# Designing a minibinder for a Pseudomonas DUF2931 protein

The target is a DUF2931 domain-containing protein from Pseudomonas: MTTYLQHLSFLASIACTSPGYRGRVEASELKPVRPGGNPFQPGEVLPNQTGWVTATDFPLSPQPFWFGCFRHADGSLGYEIRRWARHEAYHNYRLDLSQNSYVGLYAPGSEPLAHWWMGDVQFNGFTVEPGLHSRMHLLANRKKPLRAHTRRQVRDHWYCFLNAENGDVLEFTLDIQSVGEERR

The starting minibinder is: MTKDELLAELEELKARLKALAAARGIKLPSDDADKYPPVPFPEPGSAIAVLYHDAVRIMGRLRPVSDDDEEEEADLMRRGEAIARQIRRVLREQ

Co-folded model of the target and the binder:
Amino acid sequence: MTTYLQHLSFLASIACTSPGYRGRVEASELKPVRPGGNPFQPGEVLPNQTGWVTATDFPLSPQPFWFGCFRHADGSLGYEIRRWARHEAYHNYRLDLSQNSYVGLYAPGSEPLAHWWMGDVQFNGFTVEPGLHSRMHLLANRKKPLRAHTRRQVRDHWYCFLNAENGDVLEFTLDIQSVGEERR
Amino acid sequence: MTKDELLAELEELKARLKALAAARGIKLPSDDADKYPPVPFPEPGSAIAVLYHDAVRIMGRLRPVSDDDEEEEADLMRRGEAIARQIRRVLREQ
Repeated sequence: MTTYLQHLSFLASIACTSPGYRGRVEASELKPVRPGGNPFQPGEVLPNQTGWVTATDFPLSPQPFWFGCFRHADGSLGYEIRRWARHEAYHNYRLDLSQNSYVGLYAPGSEPLAHWWMGDVQFNGFTVEPGLHSRMHLLANRKKPLRAHTRRQVRDHWYCFLNAENGDVLEFTLDIQSVGEERR
Repeated sequence: MTKDELLAELEELKARLKALAAARGIKLPSDDADKYPPVPFPEPGSAIAVLYHDAVRIMGRLRPVSDDDEEEEADLMRRGEAIARQIRRVLREQ
């Protein structure tokens, strides 16, 4: 049914560049640290890995993802996306959709329910090479762009869950770090 | 097979997996754990838990899909059938 194309597969971090949602795609929610945990530095924020994929302005190190390219029967190129975070929870877990279409990290042995198409008109001219690739959309199953709504404020930072049904369509920039990566 | 027929089979298979998990002391995630905004998403502890979660997830995706979106429905039906086959295999091996 599909053919894996290693030479078009890559590692990249993902920035969200939409107005109002400028930040990075990460595998972390945010939680406040209250004085009970550190009475001398109240009001701090910590990342909290819950298995959901978010966009956030919290200054995390950019999270690499592996983008595995597959040619589908109709000739189109769809991607499997996995979190690349050796020695951390959710390493090698697939970005996939929950039962109500929010983006989570799902175990490698689970059934994939979404593959990812990138771009629109600009994606058709997209060359897979290291560096920044702006004005990208991520489309679940060819048709459903990733969206966001309801930024959740945690002190001086925000995060939001990503989904394929509700809210504003998000624009991304990919920072491709390396090409031809074998992660499957 | 129709969407309704597959959903009915998945519901029955899900119940049988739940009974098998209980008999073996395997804890399963809540059916609500895979909803926004969620409780923390659990790490799967076994193949039975992964299959149970796959069934919960596919049923939640398939049930509301529009008949007008033939490509999405066909994809979800294909994946739901694959999950059903995997569950049937696990249940037979018991």

All structures and binding outcomes here are computed predictions rather than measurements.

## Mutant 1

Carrying aspartate 34 to glutamine and lysine 35 to glycine, the binder roughly matches the starting design in predicted binding. Its Asp34 hydrogen-bonds to target Gln99 and Tyr106, and its Lys35 rests against Gln99. The replacements give up these contacts, and why that costs so little is unclear. The starting sequence remains the working design.

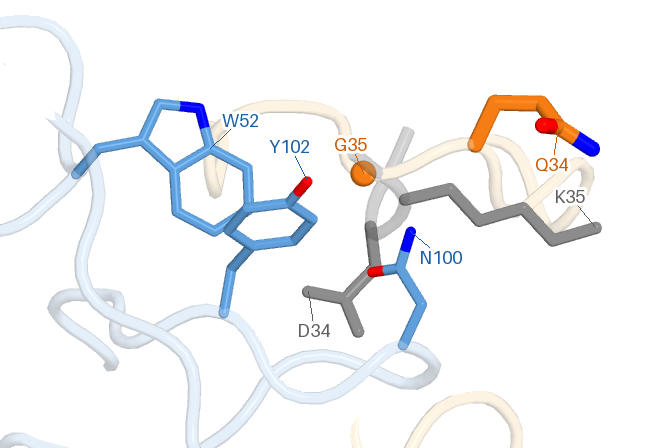
Aspartate 34 to glutamine and lysine 35 to glycine, with old side chains (gray) laid onto the new pose, new ones in orange, and target Trp52, Asn100 and Tyr102 in blue. Here and below, any dashes link polar atoms that lie close in one sampled model; the text counts only contacts that most of the models share.

## Mutant 2

With proline 44 to tryptophan and glycine 60 to isoleucine included, the binder is expected to fall far below the working design. Binder Pro44 only grazes target Tyr93 and Ala107, as binder Gly60 does target Gln99. The larger replacements may crowd these spots, but the mutant cannot be placed reliably on the target. Neither is kept.

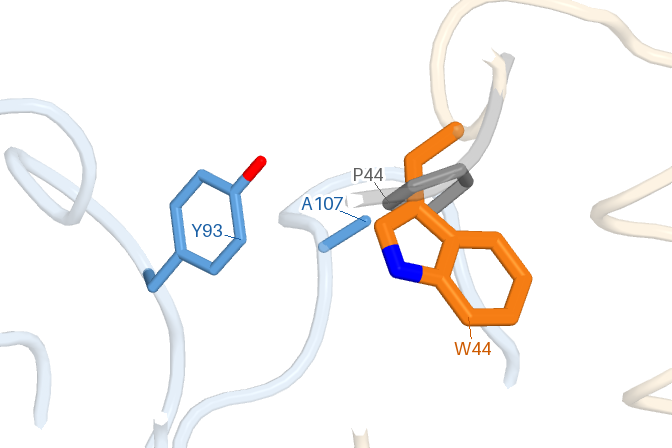
Proline 44 to tryptophan, beside target Tyr93 and Ala107.

## Mutant 3

Changing lysine 35 to glutamate should leave binding about the same. The side chain leaves target Gln99, while binder Pro37 picks up target Arg152 and Phe161. These shifts may offset each other, and the working design stays unchanged.

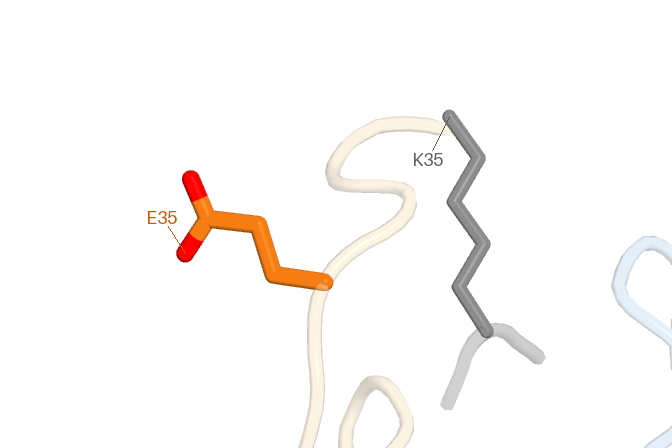
Lysine 35 to glutamate, with the old binder laid onto the new pose.

## Mutant 4

For glutamate 72 to asparagine with arginine 78 to methionine, the predicted effect is essentially null. Binder Glu72's salt bridge to target Lys144 disappears, perhaps balanced by a new one between binder Asp75 and target Arg142. Position 78 has no lasting contact either way. Neither substitution is carried forward.

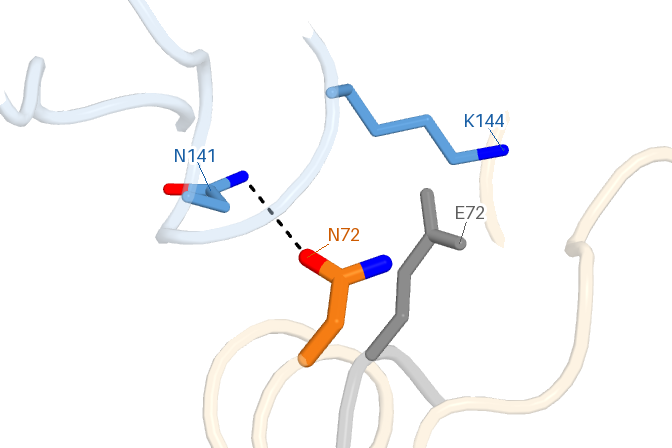
Glutamate 72 to asparagine, near target Asn141 and Lys144.

## Mutant 5

As I read the prediction, phenylalanine 41 to leucine is a large gain. In the binder's long loop, Phe41 has no stable partner. Leu41 nestles against target Gly51, Trp52, Gly104 and Tyr106, and its backbone hydrogen-bonds to that of target Thr50. Nearby, binder Pro37 settles onto target Trp52 and Tyr102.

A branched aliphatic side chain probably fits among these glycines and aromatic rings better than a rigid phenyl ring, letting the backbones meet. This becomes the working design.

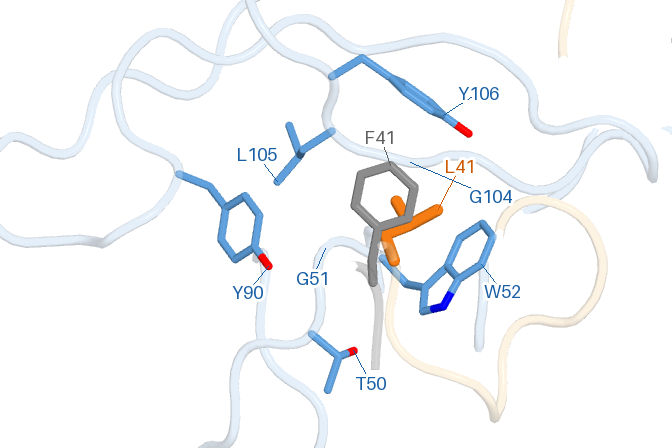
Phenylalanine 41 to leucine, among target Thr50, Gly51, Trp52, Gly104 and Tyr106.

## Mutant 6

For the mutant combining leucine 41 to proline, proline 44 to alanine, glycine 60 to alanine and glutamine 86 to glutamate, the computed result is a loss. Binder Pro41 keeps some packing but loses target Gly104 and the Thr50 hydrogen bond. That may outweigh binder Ala60's closer contact with target Gln99, though the effects cannot be separated here. All four are dropped.

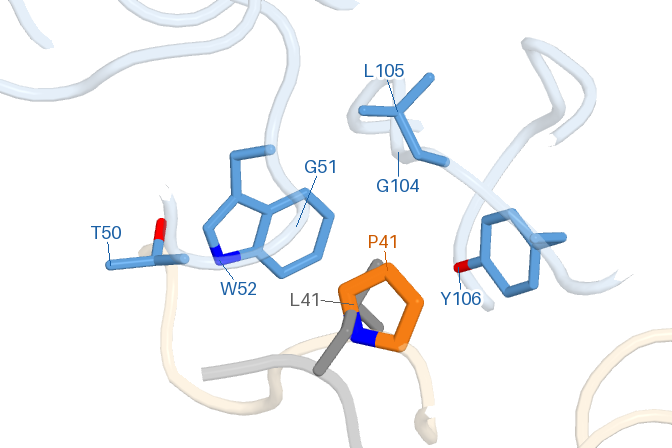
Leucine 41 to proline, with target Thr50, Trp52, Gly104 and Tyr106.

## Mutant 7

Carrying leucine 41 to glycine, the binder is predicted to underperform the working design. Gly41 merely brushes target Tyr90, losing both leucine's packing and the bond to target Thr50. Glycine is chemically able to make that backbone bond, so leucine's side chain likely holds the backbone in position. Leu41 stays.

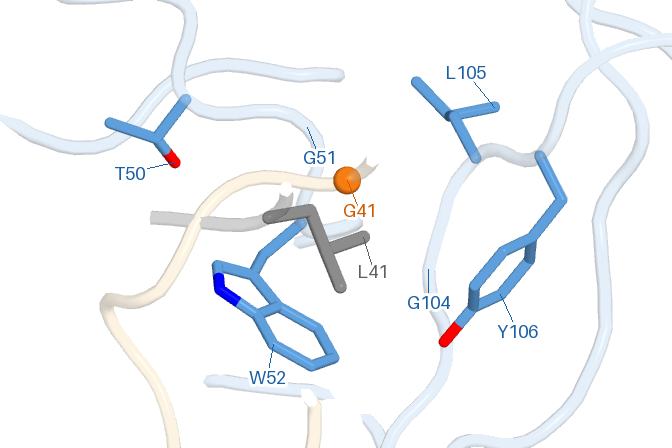
Leucine 41 to glycine, with target Thr50, Gly51, Trp52 and Tyr106.

## Mutant 8

With proline 40 to arginine, valine 56 to threonine, arginine 57 to glutamate and glutamine 86 to alanine included, the binder is expected to trail far behind. No dependable complex emerges, and the set is discarded. Position 57 is a plausible suspect: binder Arg57 forms a salt bridge with target Asp96, which would repel a glutamate.

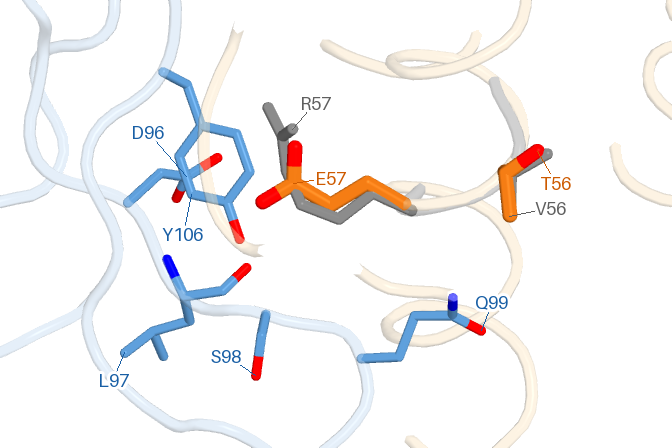
Arginine 57 to glutamate and valine 56 to threonine, overlaid on the earlier pose near target Asp96, Gln99 and Tyr106.

## Mutant 9

Adding alanine 33 to leucine and valine 50 to tyrosine should make predicted binding much weaker. Both find partners: Leu33 meets target Gln99 and Asn100, and Tyr50 lies against target Tyr93, Tyr106 and Ala107. However, the binder shifts, its Asp31 losing target Gln99 and its Asp34 losing target Ser98. The added bulk may buy local contacts at the expense of overall fit, and neither substitution is kept.

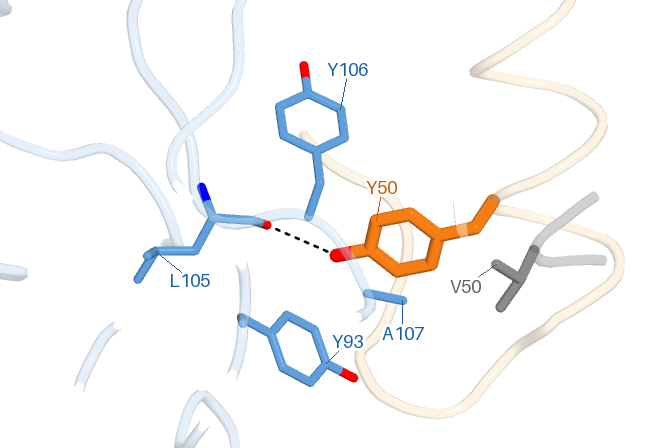
Valine 50 to tyrosine, beside target Tyr93, Leu105, Tyr106 and Ala107.

## Mutant 10

For proline 40 to glutamate with leucine 41 to proline, the modeled effect is unfavorable. Binder position 40 lets go of target Thr50. Pro41 touches target Thr50 and Gly51, but lacks leucine's backbone bond and its reach to the aromatic rings, which likely contributes. The working design stands.

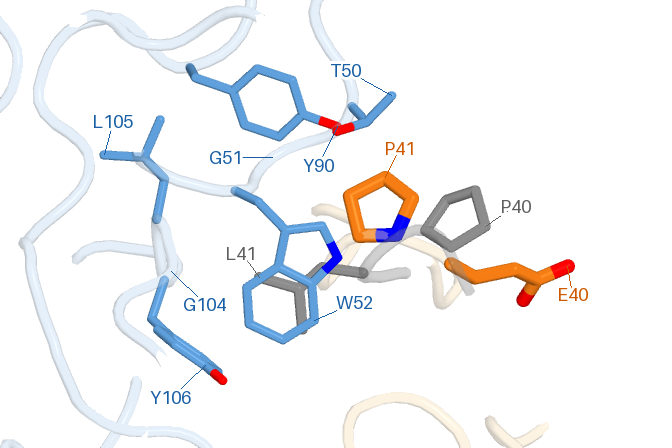
Leucine 41 to proline and proline 40 to glutamate, near target Thr50, Gly51, Trp52 and Tyr106.

## Mutant 11

The way I see it, proline 37 to methionine is a loss for predicted binding. Binder Pro37 sits against target Trp52, Tyr102 and Phe161, with a backbone hydrogen bond to Trp52. Met37 only skims target Asn100, although binder Pro38 partly fills in. Proline's compact ring probably suits these aromatic faces better than a flexible chain, and it stays.

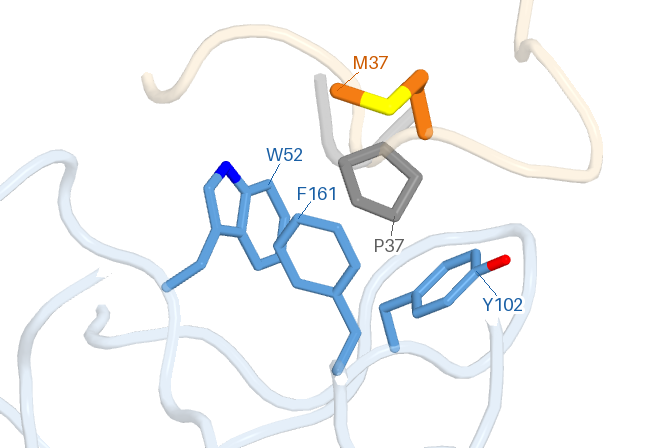
Proline 37 to methionine, with target Trp52, Tyr102 and Phe161.

## Mutant 12

For aspartate 34 to leucine, valine 50 to isoleucine, valine 56 to lysine and aspartate 69 to arginine together, the computed result is a large loss. The mutant finds no convincing binding position, so any explanation is tentative. Leucine cannot reproduce binder Asp34's side-chain hydrogen bond to target Tyr106, and Arg69 would turn attraction to target Lys143 into repulsion. None is retained.

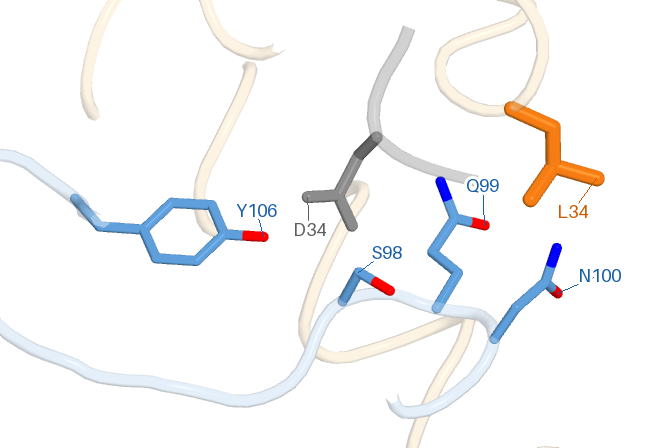
Aspartate 34 to leucine, overlaid on the earlier pose near target Ser98, Gln99, Asn100 and Tyr106.

## Mutant 13

Carrying lysine 35 to arginine, valine 39 to serine, proline 40 to glutamate and valine 90 to leucine, the binder outperforms the working design in predicted binding. Arg35 still meets target Gln99 and Asn100, Ser39 keeps the backbone bond to target Trp52, and Glu40 rests on target Thr50. Leu90, like valine, has no regular contact.

The new contacts lie elsewhere: binder Leu41, Pro44 and Arg61 engage target Tyr90, Ala107 and Ser98, respectively, while binder Asp69 loses its salt bridge. The loop may seat better, but no single substitution can claim credit. All four enter the working design.

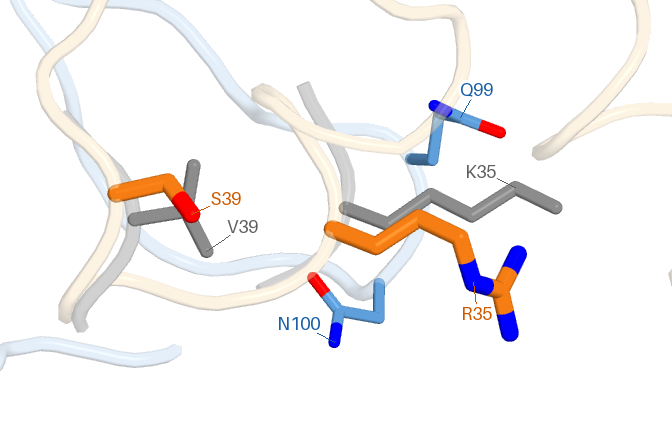
Lysine 35 to arginine and valine 39 to serine, with target Gln99 and Asn100.

## Mutant 14

With aspartate 34 to phenylalanine, glutamate 43 to histidine, arginine 57 to tyrosine and glutamate 71 to alanine included, the binder is expected to do far worse. Its placement is too uncertain to read contacts from. Removing binder Arg57 and Glu71 forfeits salt bridges to target Asp96 and Lys143, and Phe34 lacks aspartate's hydrogen-bonding side chain. Any of these could matter, and the set is dropped.

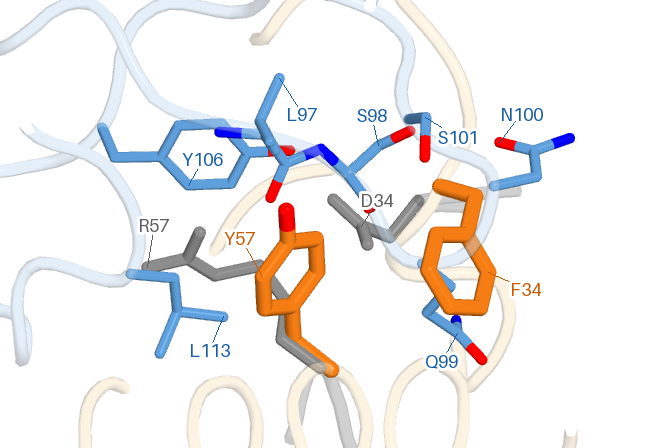
Arginine 57 to tyrosine and aspartate 34 to phenylalanine, overlaid on the earlier pose near target Leu97, Ser98, Gln99, Tyr106 and Leu113.

## Mutant 15

Adding proline 38 to asparagine and glutamate 81 to arginine should make predicted binding tighter. Binder Pro38 only grazes target Arg152, and neither new residue holds onto the target, so direct contacts do not explain the gain. The loop may adjust: binder Asp34 gains target Trp52, and binder Tyr36 hydrogen-bonds to target Asn100, though other loop contacts fade. Both substitutions join the working design.

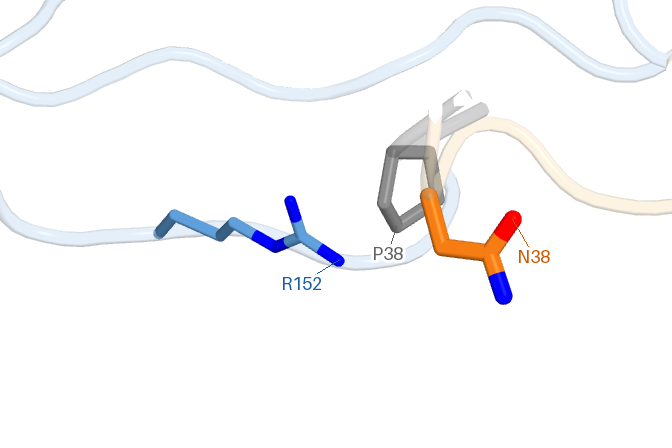
Proline 38 to asparagine, near target Arg152.

## Mutant 16

For leucine 41 to proline alone, the computed result is a large loss. Binder Pro41 hardly reaches target Thr50 and Trp52, giving up leucine's backbone bond and close packing. Proline has no backbone NH to donate and a shorter reach, which plausibly also hurts mutants 6 and 10. Leu41 stays.

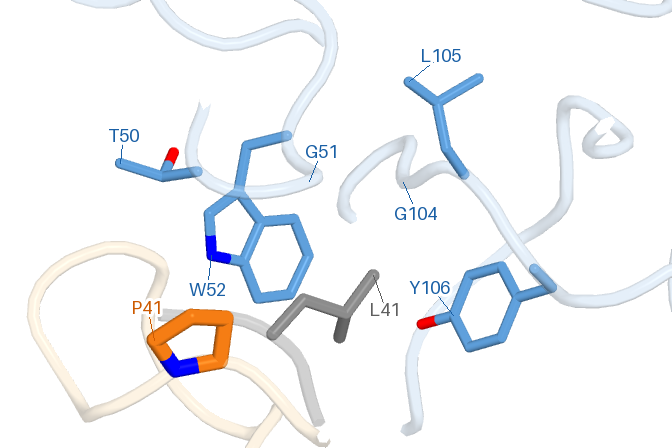
Leucine 41 to proline, among target Thr50, Gly51, Trp52, Gly104, Leu105 and Tyr106.

## What this target wants

The best design is mutant 15, which also carries the substitutions of mutants 5 and 13 and is predicted to bind far better than the start: MTKDELLAELEELKARLKALAAARGIKLPSDDADRYPNSELPEPGSAIAVLYHDAVRIMGRLRPVSDDDEEEEADLMRRGRAIARQIRRLLREQ

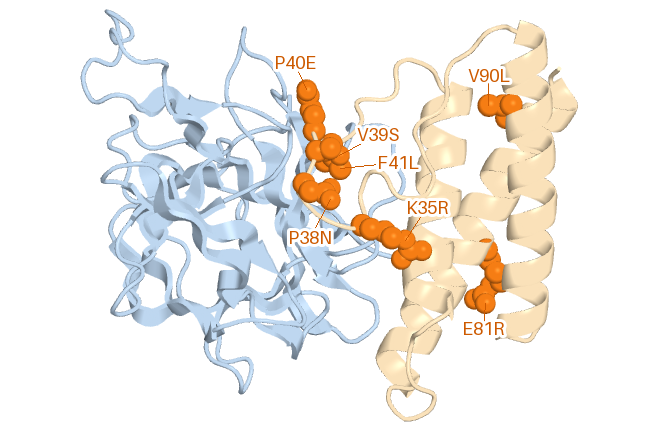
The final complex, with the target pale blue, the binder pale orange and side chains that differ from the start as orange spheres.

The predictions favor a binder loop fitted closely to the target's aromatic surface. The clearest preferences are a branched aliphatic leucine at position 41, against target Trp52 and Tyr106 with its backbone bonded to Thr50, and a compact proline at 37, against target Trp52, Tyr102 and Phe161.

Polar contacts complete the modeled interface, though none is tested alone. Binder Asp34 hydrogen-bonds around target Ser98 and Gln99, but glutamine is tolerated there in the starting design. The binder's positive Arg57 pairs with target Asp96, and its acidic residues 69, 71, 72 and 75 face the target's basic Arg142, Lys143 and Lys144.

The predictions argue against phenylalanine, glycine or proline at binder position 41, and methionine at 37. They also disfavor combinations that replace Arg57, make position 34 hydrophobic, or add large side chains at 33 and 50 or at 44 and 60.